# A Minibinder for the DUF3892 Domain-Containing Protein from Methanobacterium

The target is the DUF3892 domain-containing protein from Methanobacterium, possibly a single domain of it. Its sequence is: MTEWGDYGISAVRYDGETRIDQVRVHKNNKGIMDNSEIWPRRDVIAALKMNFELITLIDNDQGQWVMGSKVVIDDVGGTDYIKTVKDGTTRDNLDNLPRF

The starting binder, a 94-residue minibinder, is: QRRRRELIRKQRRLQALFDEFQRKRRSAEESRQFLRRFFRLARQAADLAGGIDFNFDAERDFGADDGPFDYSDVAIKFRLLLRLLERVLEKAEQ

The predicted pose of the binder on its target:
């Protein structure tokens, strides 16, 4: 049985090239990713700071969700950035998620 | 267990507060007041349960943080806090 974290992120809207504006979030309901809703950047950070586990969701060619990467906060110079890998850059980065 | 019953009562109060918040659209200031009351009760529940690890600061993470106050943002934060309490109750049963 796969543990899909607490929420899945399936899509991202950037403001410019390096800052997340909004994301599409799905609540994990016992392994089923429920109806989506749009979260602003600040709520992604709030959820991560409340120790909820967020993962990216990849839509495979068969229309099924596949577990992607864990989403983390990278604190660079006192500023929080949203990433799948702590890389010390001053940019948000959720990999190649679809944009909306 | 008396502690478990107290936690269940706090969860019910928090749910009732969220239900009250959702009954009508509220001003930004009213919404902040509801969120502060909600957070205070959630913190009391977490303290009562003990051993629950969460890393946030209400003033930094929910209060006067960056950006204008957004009604949907408040609703998201309420739902996050309610889900956090479900975890607290589940842990207390173990």
């Amino acid at each position: 049985m796969t543990e899909w974290g607490d929420y899945g992120i399936s899509a991202v809207r950037y403001d410019g090239e390096t800052r997340i504006d909004q994301v599409r979030v799905h609540k994990n309901n016992k392994g089923i990713m429920d109806n989506s809703e749009i979260w602003p950047r600040r709520d992604v950070i709030a959820a991560l700071k409340m120790n909820f586990e967020l993962i990216t969701l990849i839509d495979n060619d068969q229309g099924q969700w596949v577990m992607g990467s864990k989403v983390v906060i990278d604190d660079v110079g006192g500023t929080d950035y949203i990433k799948t890998v702590k890389d010390g850059t001053t940019r948000d980065n959720l990999d190649n998620l679809p944009r909306f | 267990q008396r502690r478990r019953r107290e936690l269940i009562r706090k969860q019910r109060r928090l749910q009732a507060l969220f239900d009250e918040f959702q009954r009508k659209r509220r001003s930004a200031e009213e919404s902040r007041q509801f969120l502060r009351r909600f957070f205070r009760l959630a913190r009391q529940a977490a303290d009562l349960a003990g051993g629950i690890d969460f890393n946030f600061d209400a003033e930094r993470d929910f209060g006067a943080d960056d950006g204008p106050f957004d009604y949907s943002d408040v609703a998201i934060k309420f739902r996050l806090l309610l889900r956090l309490l479900e975890r607290v109750l589940e842990k207390a049963e173990q």

The complexes described here and the verdicts on binding alike come from computer modeling, not from measurement.

## Helices 3 and 4 beside Lys49, Met50 and Arg42

Round 1 changes aspartate 61 to tyrosine. Asp61 sits in the binder's helix 3, where its negative side chain forms a salt bridge with the target's Lys49. The change is predicted to impair binding, so the starting design remains the working design. The model finds no dependable placement for the variant, so its new contacts cannot be read. A likely reason is charge: tyrosine is neutral and cannot replace the salt bridge to a lysine.

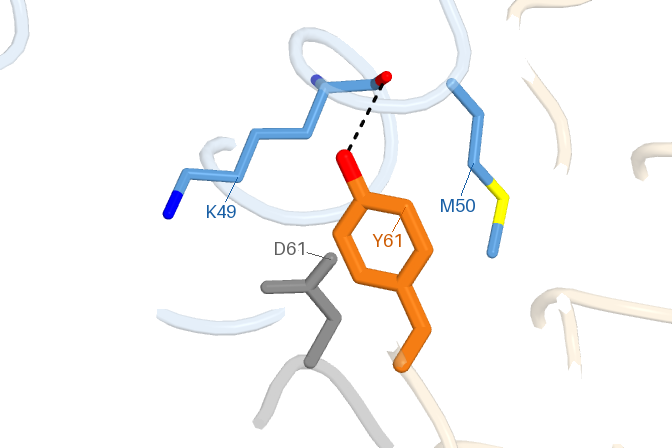
Aspartate 61 to tyrosine in close-up, with the old side chain in gray, the new one in orange and the target's Lys49 and Met50 in blue. In every panel, a dashed line is a polar contact in that particular model; the discussion ignores those that don't recur across predictions.

Round 2 changes leucine 84 to isoleucine. Leu84 lies in the binder's helix 4 and makes only slight contact with the target's Met50 and Phe52. The change is computed to be unfavorable, and leucine stays. Again the model gives no pose that can be trusted. Isoleucine is as greasy as leucine and the same size, so the difference probably lies in shape, since its branch sits closer to the backbone.

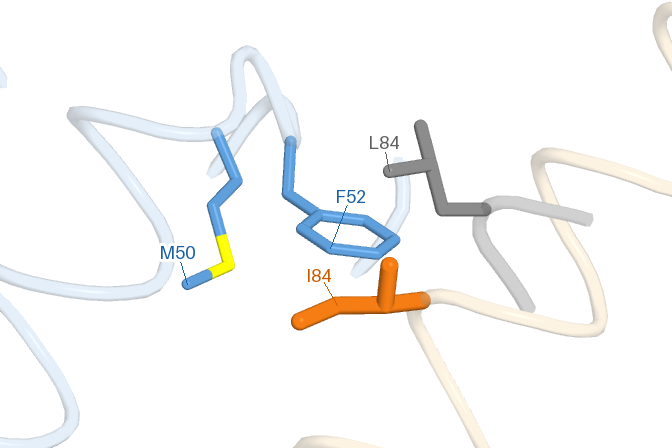
Leucine 84 to isoleucine in close-up, with the target's Met50 and Phe52.

Round 3 changes aspartate 73 to methionine. Asp73, in helix 4 of the binder, lies against the target's Arg42 and forms a salt bridge with it, while its negative charge also sits near that of the target's Asp43. The change is predicted to impair binding, and the working design keeps its aspartate. No reliable arrangement emerges for Met73. The loss is consistent with giving up the attraction to Arg42, which an uncharged methionine cannot supply.

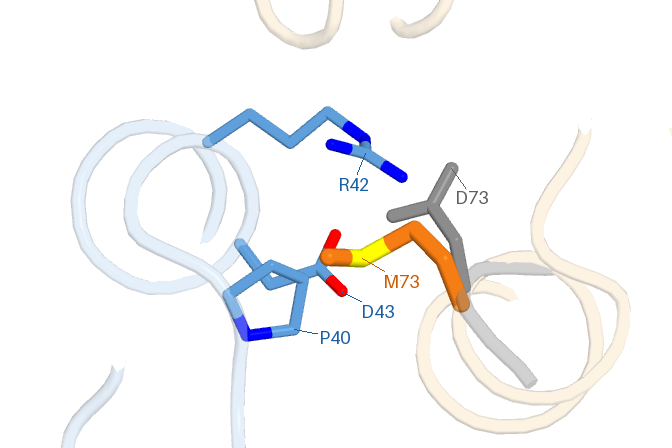
Aspartate 73 to methionine in close-up, the variant laid onto the earlier design's pose, with the target's Pro40, Arg42 and Asp43.

## The loop before helix 4 and the helix face toward Trp39 and Asp43

Round 4 changes aspartate 66 to glutamate. Asp66 belongs to the loop between the binder's helices 3 and 4 and has no lasting contact with the target. The change is predicted to leave binding about the same, and the working design is not replaced. Glu66 has the longer side chain and the same negative charge, yet it only grazes the target's Arg42. So marginal a contact probably adds little.

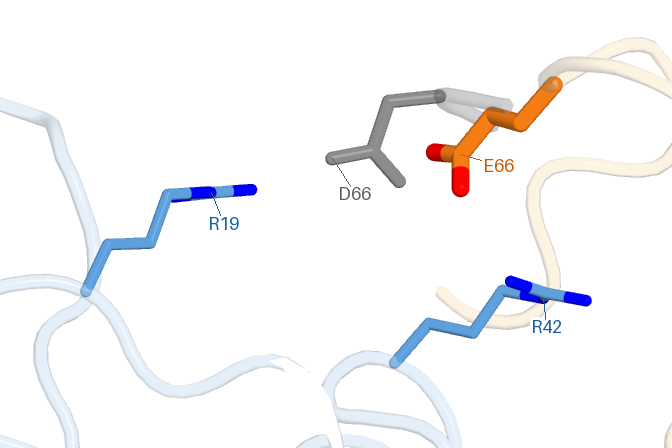
Aspartate 66 to glutamate in close-up, with the target's Arg19 and Arg42.

Round 5 changes lysine 77 to tyrosine. Lys77, in the binder's helix 4, has a mixed setting: it forms a salt bridge with the target's Asp43 but holds its positive charge close to that of the target's Arg42. The change is computed to be unfavorable, so lysine remains. The variant's position against the target is too uncertain to interpret. One possible reason is bulk, as a large aromatic ring may be hard to accommodate here.

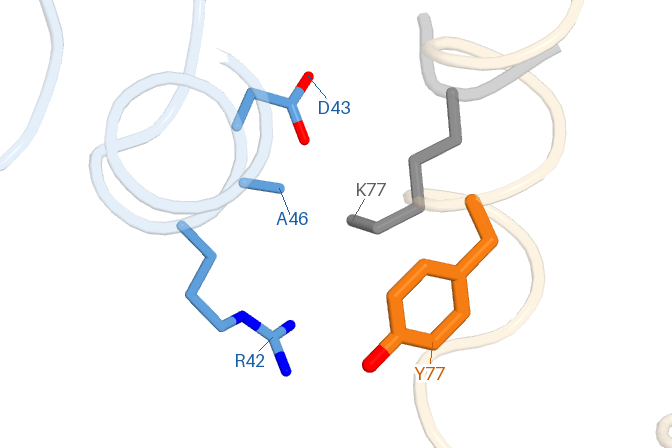
Lysine 77 to tyrosine in close-up, with the target's Arg42, Asp43 and Ala46.

Round 6 returns to leucine 84, this time changing it to valine. In the working design this helix 4 residue still makes its slight contact with the target's Met50 and Phe52. Valine too is predicted to impair binding, and leucine is kept. The modeled complex is not settled enough to show what Val84 would touch. Valine is shorter than leucine and, like isoleucine, branches next to the backbone, so reach and shape may both matter.

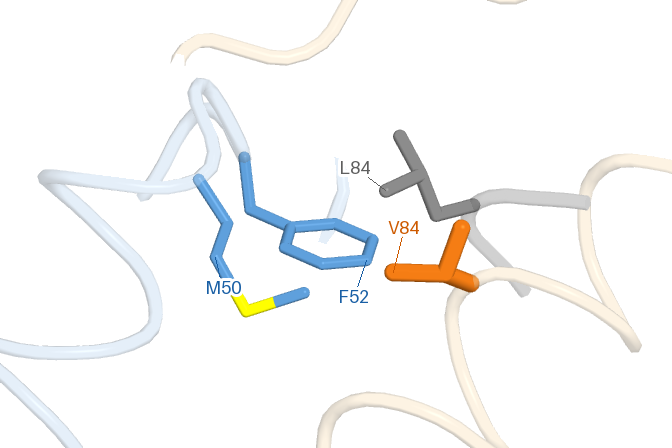
Leucine 84 to valine in close-up, with the target's Met50 and Phe52.

Round 7 changes isoleucine 76 to histidine. Ile76, in the binder's helix 4, rests against the target's Trp39 and Asp43. The change is predicted to impair binding, and the working design again stands. No credible pose is available for His76. Histidine is more polar than isoleucine, which probably makes it a poorer partner for the broad face of a tryptophan.

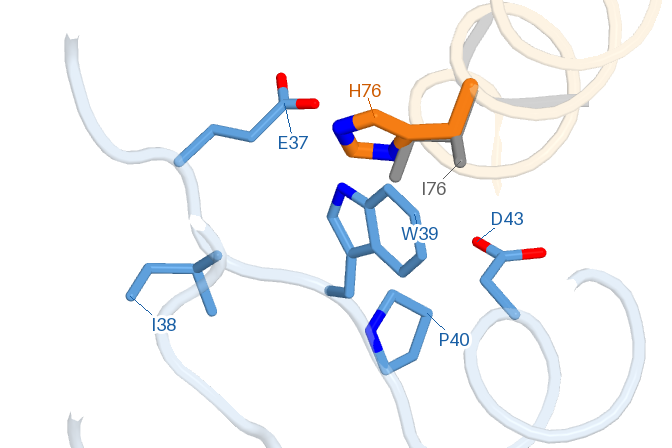
Isoleucine 76 to histidine in close-up, the variant laid onto the earlier design's pose, with the target's Glu37, Ile38, Trp39, Pro40 and Asp43.

## Position 77, the loop before helix 3, and the start of helix 4

Round 8 changes lysine 77 to valine. The old residue is the same helix 4 lysine, paired with the target's Asp43 and crowded by the like charge of the target's Arg42. The change is predicted to improve binding, and the variant becomes the working design. Val77 lies only lightly against the target's Asp43, Ala46 and Met50. Elsewhere, the binder's Phe56 now rests on Ala46 instead of Met50, Phe62 covers Arg42, and the backbone of Pro68 hydrogen-bonds to Arg42, while the binder's Asp70 loses its salt bridge with that arginine. A plausible reason is that valine removes the charge clash without bringing in a large ring.

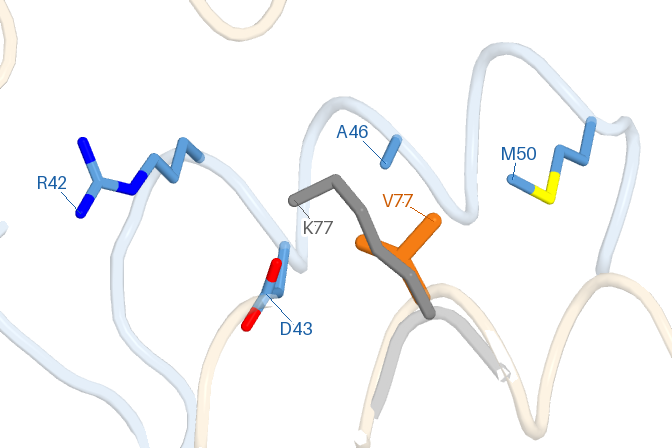
Lysine 77 to valine in close-up, with the target's Arg42, Asp43, Ala46 and Met50.

Round 9 changes phenylalanine 56 to tyrosine. Phe56 is in the loop before the binder's helix 3 and lies against the target's Ala46 and Lys49. The change is computed to be favorable and is carried forward. Tyr56 keeps both contacts and adds the target's Met50. Nearby, the binder's Asp65 gains a salt bridge with the target's Arg19 and lies against Arg42, to which the backbone of the binder's Gly67 now hydrogen-bonds. The aromatic ring is retained, so the gain may come from this wider set of contacts.

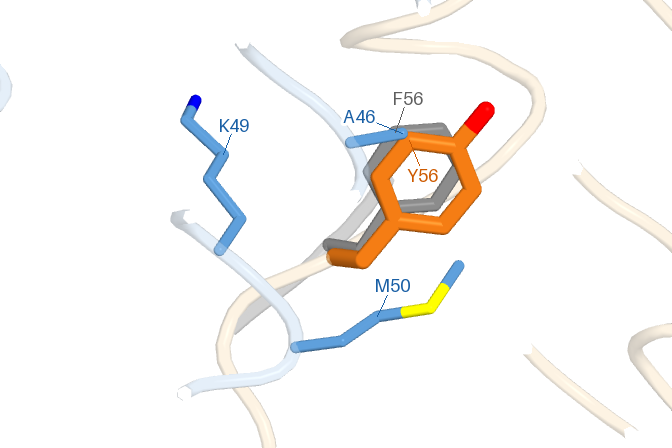
Phenylalanine 56 to tyrosine in close-up, with the target's Ala46, Lys49 and Met50.

Round 10 changes serine 72 to tyrosine. Ser72, at the start of the binder's helix 4, has no steady contact with the target. The change is predicted to improve binding, and Tyr72 joins the working design. Yet the new side chain does not reach the target either, and the hydrogen bond from Pro68's backbone to the target's Arg42 disappears. The contacts do not explain this gain.

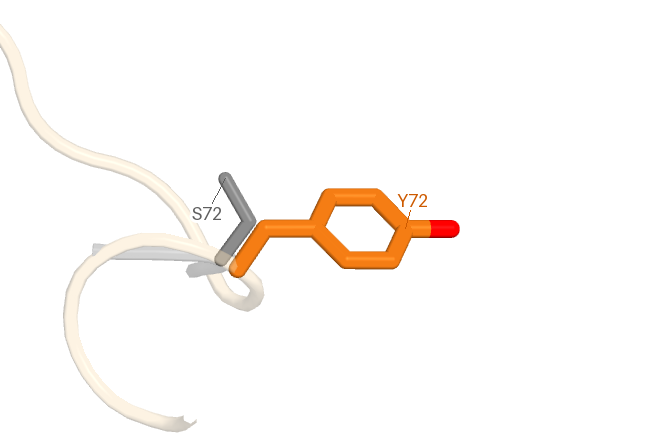
Serine 72 to tyrosine in close-up, where no target residue is close enough to be drawn.

## Helix 3, the loop leading into it, and helix 2

Round 11 tries aspartate 61 to tyrosine again, now in the updated working design. Here Asp61 both lies against the target's Lys49 and forms a salt bridge with it, although the negative charge of the target's Asp80 is also near. The change is predicted to impair binding by a large margin, so aspartate stays. The variant has no pose firm enough to describe. As before, the lost charge pairing with Lys49 is the likeliest reason.

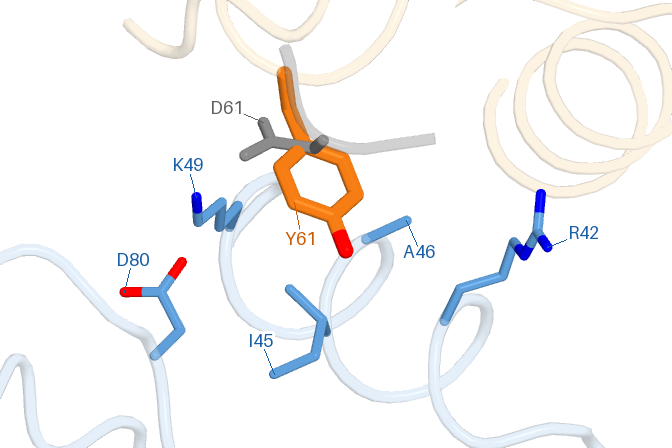
Aspartate 61 to tyrosine in close-up, with the target's Arg42, Ile45, Ala46, Lys49 and Asp80.

Round 12 changes phenylalanine 62 to proline. Phe62, also in helix 3, lies over the target's Arg42 and hydrogen-bonds to it through its backbone. The change is computed to be strongly unfavorable, and phenylalanine is retained. Where Pro62 would sit remains unresolved. Proline has no aromatic ring and restricts the backbone, so it probably disturbs both interactions.

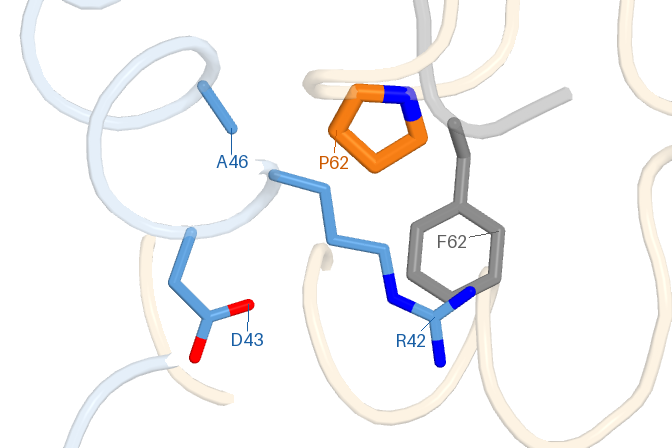
Phenylalanine 62 to proline in close-up, with the target's Arg42, Asp43 and Ala46.

Round 13 changes tyrosine 56 to arginine. Tyr56, in the loop before helix 3, touches the target's Ala46, Lys49 and Met50. The change is predicted to impair binding greatly, and tyrosine stays in the working design. The model cannot place Arg56 with any assurance. Arginine gives up the aromatic ring and would bring a positive charge toward Lys49, a likely source of repulsion.

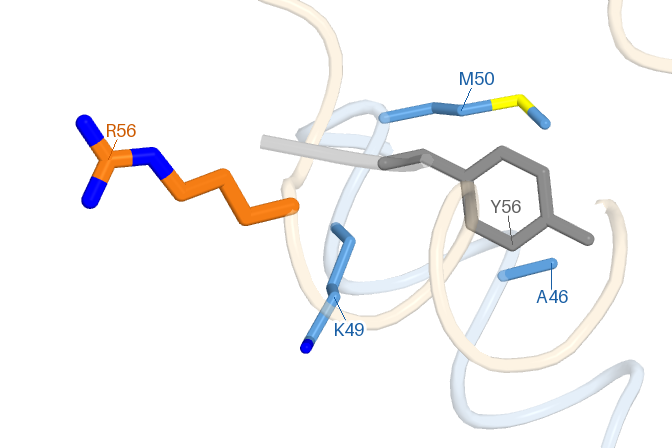
Tyrosine 56 to arginine in close-up, the variant laid onto the earlier design's pose, with the target's Ala46, Lys49 and Met50.

Round 14 changes glycine 63 to aspartate. Gly63 is in the binder's helix 3 and has no steady contact with the target. The change is predicted to improve binding by a large margin, and the variant becomes the working design. Asp63 makes no steady contact with the target either, so the interface offers no explanation for the size of the gain.

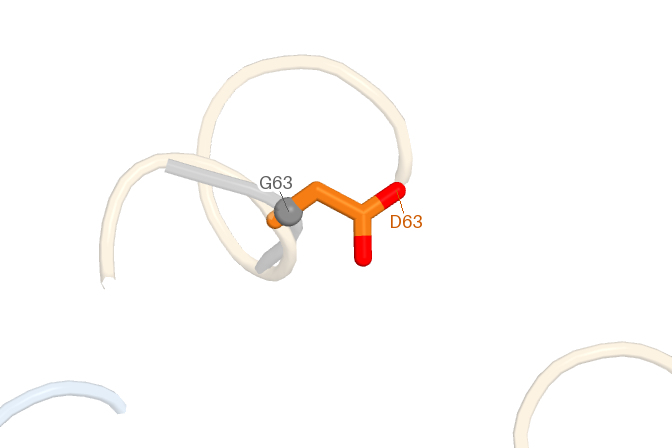
Glycine 63 to aspartate in close-up, where no target residue is close enough to be drawn.

Round 15 changes aspartate 57 to glycine. Asp57 sits beside Tyr56 in the loop before helix 3, without a steady target contact of its own. The change is computed to be strongly unfavorable, and aspartate remains. No trustworthy pose is found for the variant. Glycine is the most flexible residue, so it may loosen the loop that presents Tyr56, though no contact shows this directly.

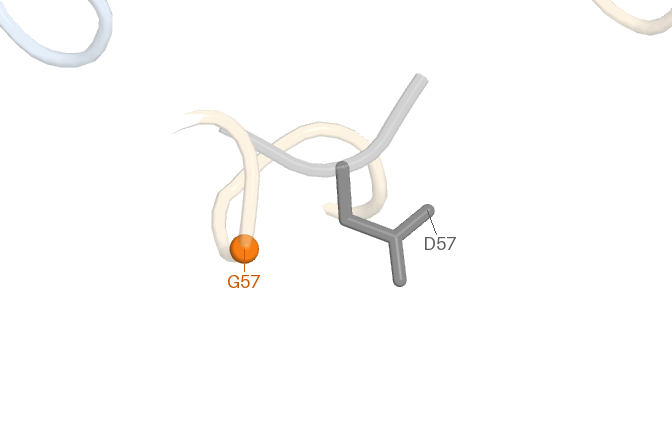
Aspartate 57 to glycine in close-up, the variant laid onto the earlier design's pose, where no target residue is close enough to be drawn.

Round 16 changes arginine 32 to glutamate. Arg32 is in the binder's helix 2, away from any steady target contact. The change is predicted to impair binding by a large margin, and the working design keeps its arginine. Glu32 does not touch the target, but the backbone hydrogen bonds from the binder's Phe62 and Asp65 to the target's Arg42 are both lost. Reversing the charge may disturb the binder's own structure, though the contacts do not show how.

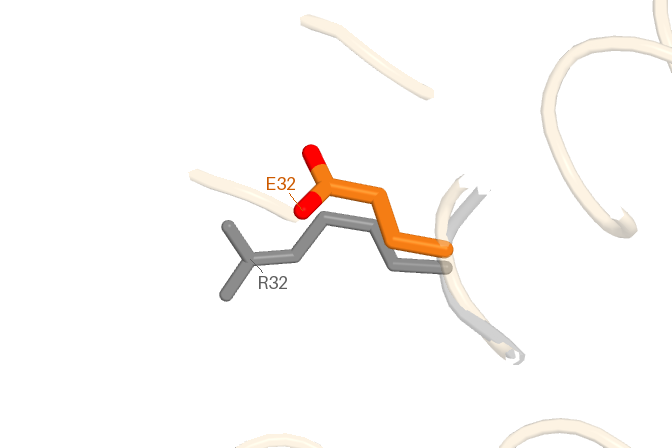
Arginine 32 to glutamate in close-up, where no target residue is close enough to be drawn.

## The final design

The best design overall is the one reached in round 14, carrying Val77, Tyr56, Tyr72 and Asp63. It is predicted to bind far better than the starting design, through a confidently modeled interface. Its sequence is: QRRRRELIRKQRRLQALFDEFQRKRRSAEESRQFLRRFFRLARQAADLAGGIDFNYDAERDFDADDGPFDYYDVAIVFRLLLRLLERVLEKAEQ

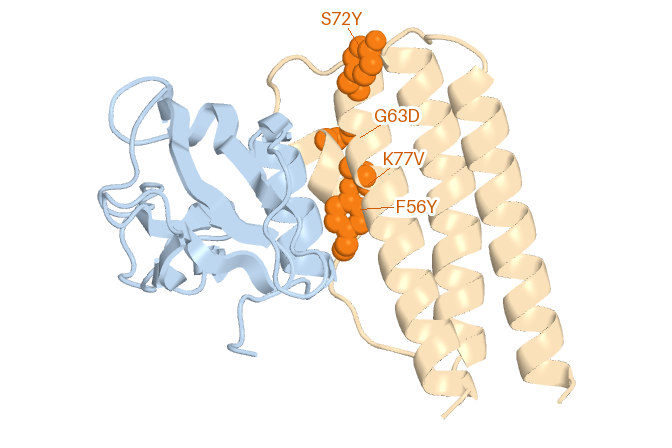
The whole final complex, with the target in pale blue, the binder in pale orange and the side chains that differ from the start as orange spheres.

## What this target wants from a binder

Around the target's Lys49, the predictions favor a negative side chain at position 61 and an aromatic one at 56. Tyrosine at 61 is unfavorable in both designs that test it, and at 56 tyrosine is preferred to phenylalanine, with arginine much worse.

The target's Arg42 is met by Phe62, Asp65 and Gly67. Replacing Phe62 with proline is strongly unfavorable. Asp73 is better than methionine in the starting design, but in the final one it rests on Pro40 rather than pairing with Arg42, so the reason for keeping it is less certain.

Along helix 4, the predictions favor fitted, nonpolar side chains: isoleucine over histidine at 76, and leucine over isoleucine or valine at 84. Leu80 lies against Tyr7, Trp39, Ala47, Met50 and Phe52 of the target, though no change tests it. At 77, small and nonpolar valine is preferred to lysine, while tyrosine is not. Arg79 and Arg87 pair with the target's Glu37 and Asp6, also untested.

Finally, positions without target contacts deserve care. Asp63 and Tyr72 are predicted to help, and losing Asp57 or Arg32 to hurt, for reasons the interface does not reveal. What to avoid, on these predictions, is added positive charge beside Lys49, lost negative charge at 61, proline at 62, and the assumption that a residue away from the target is free to change.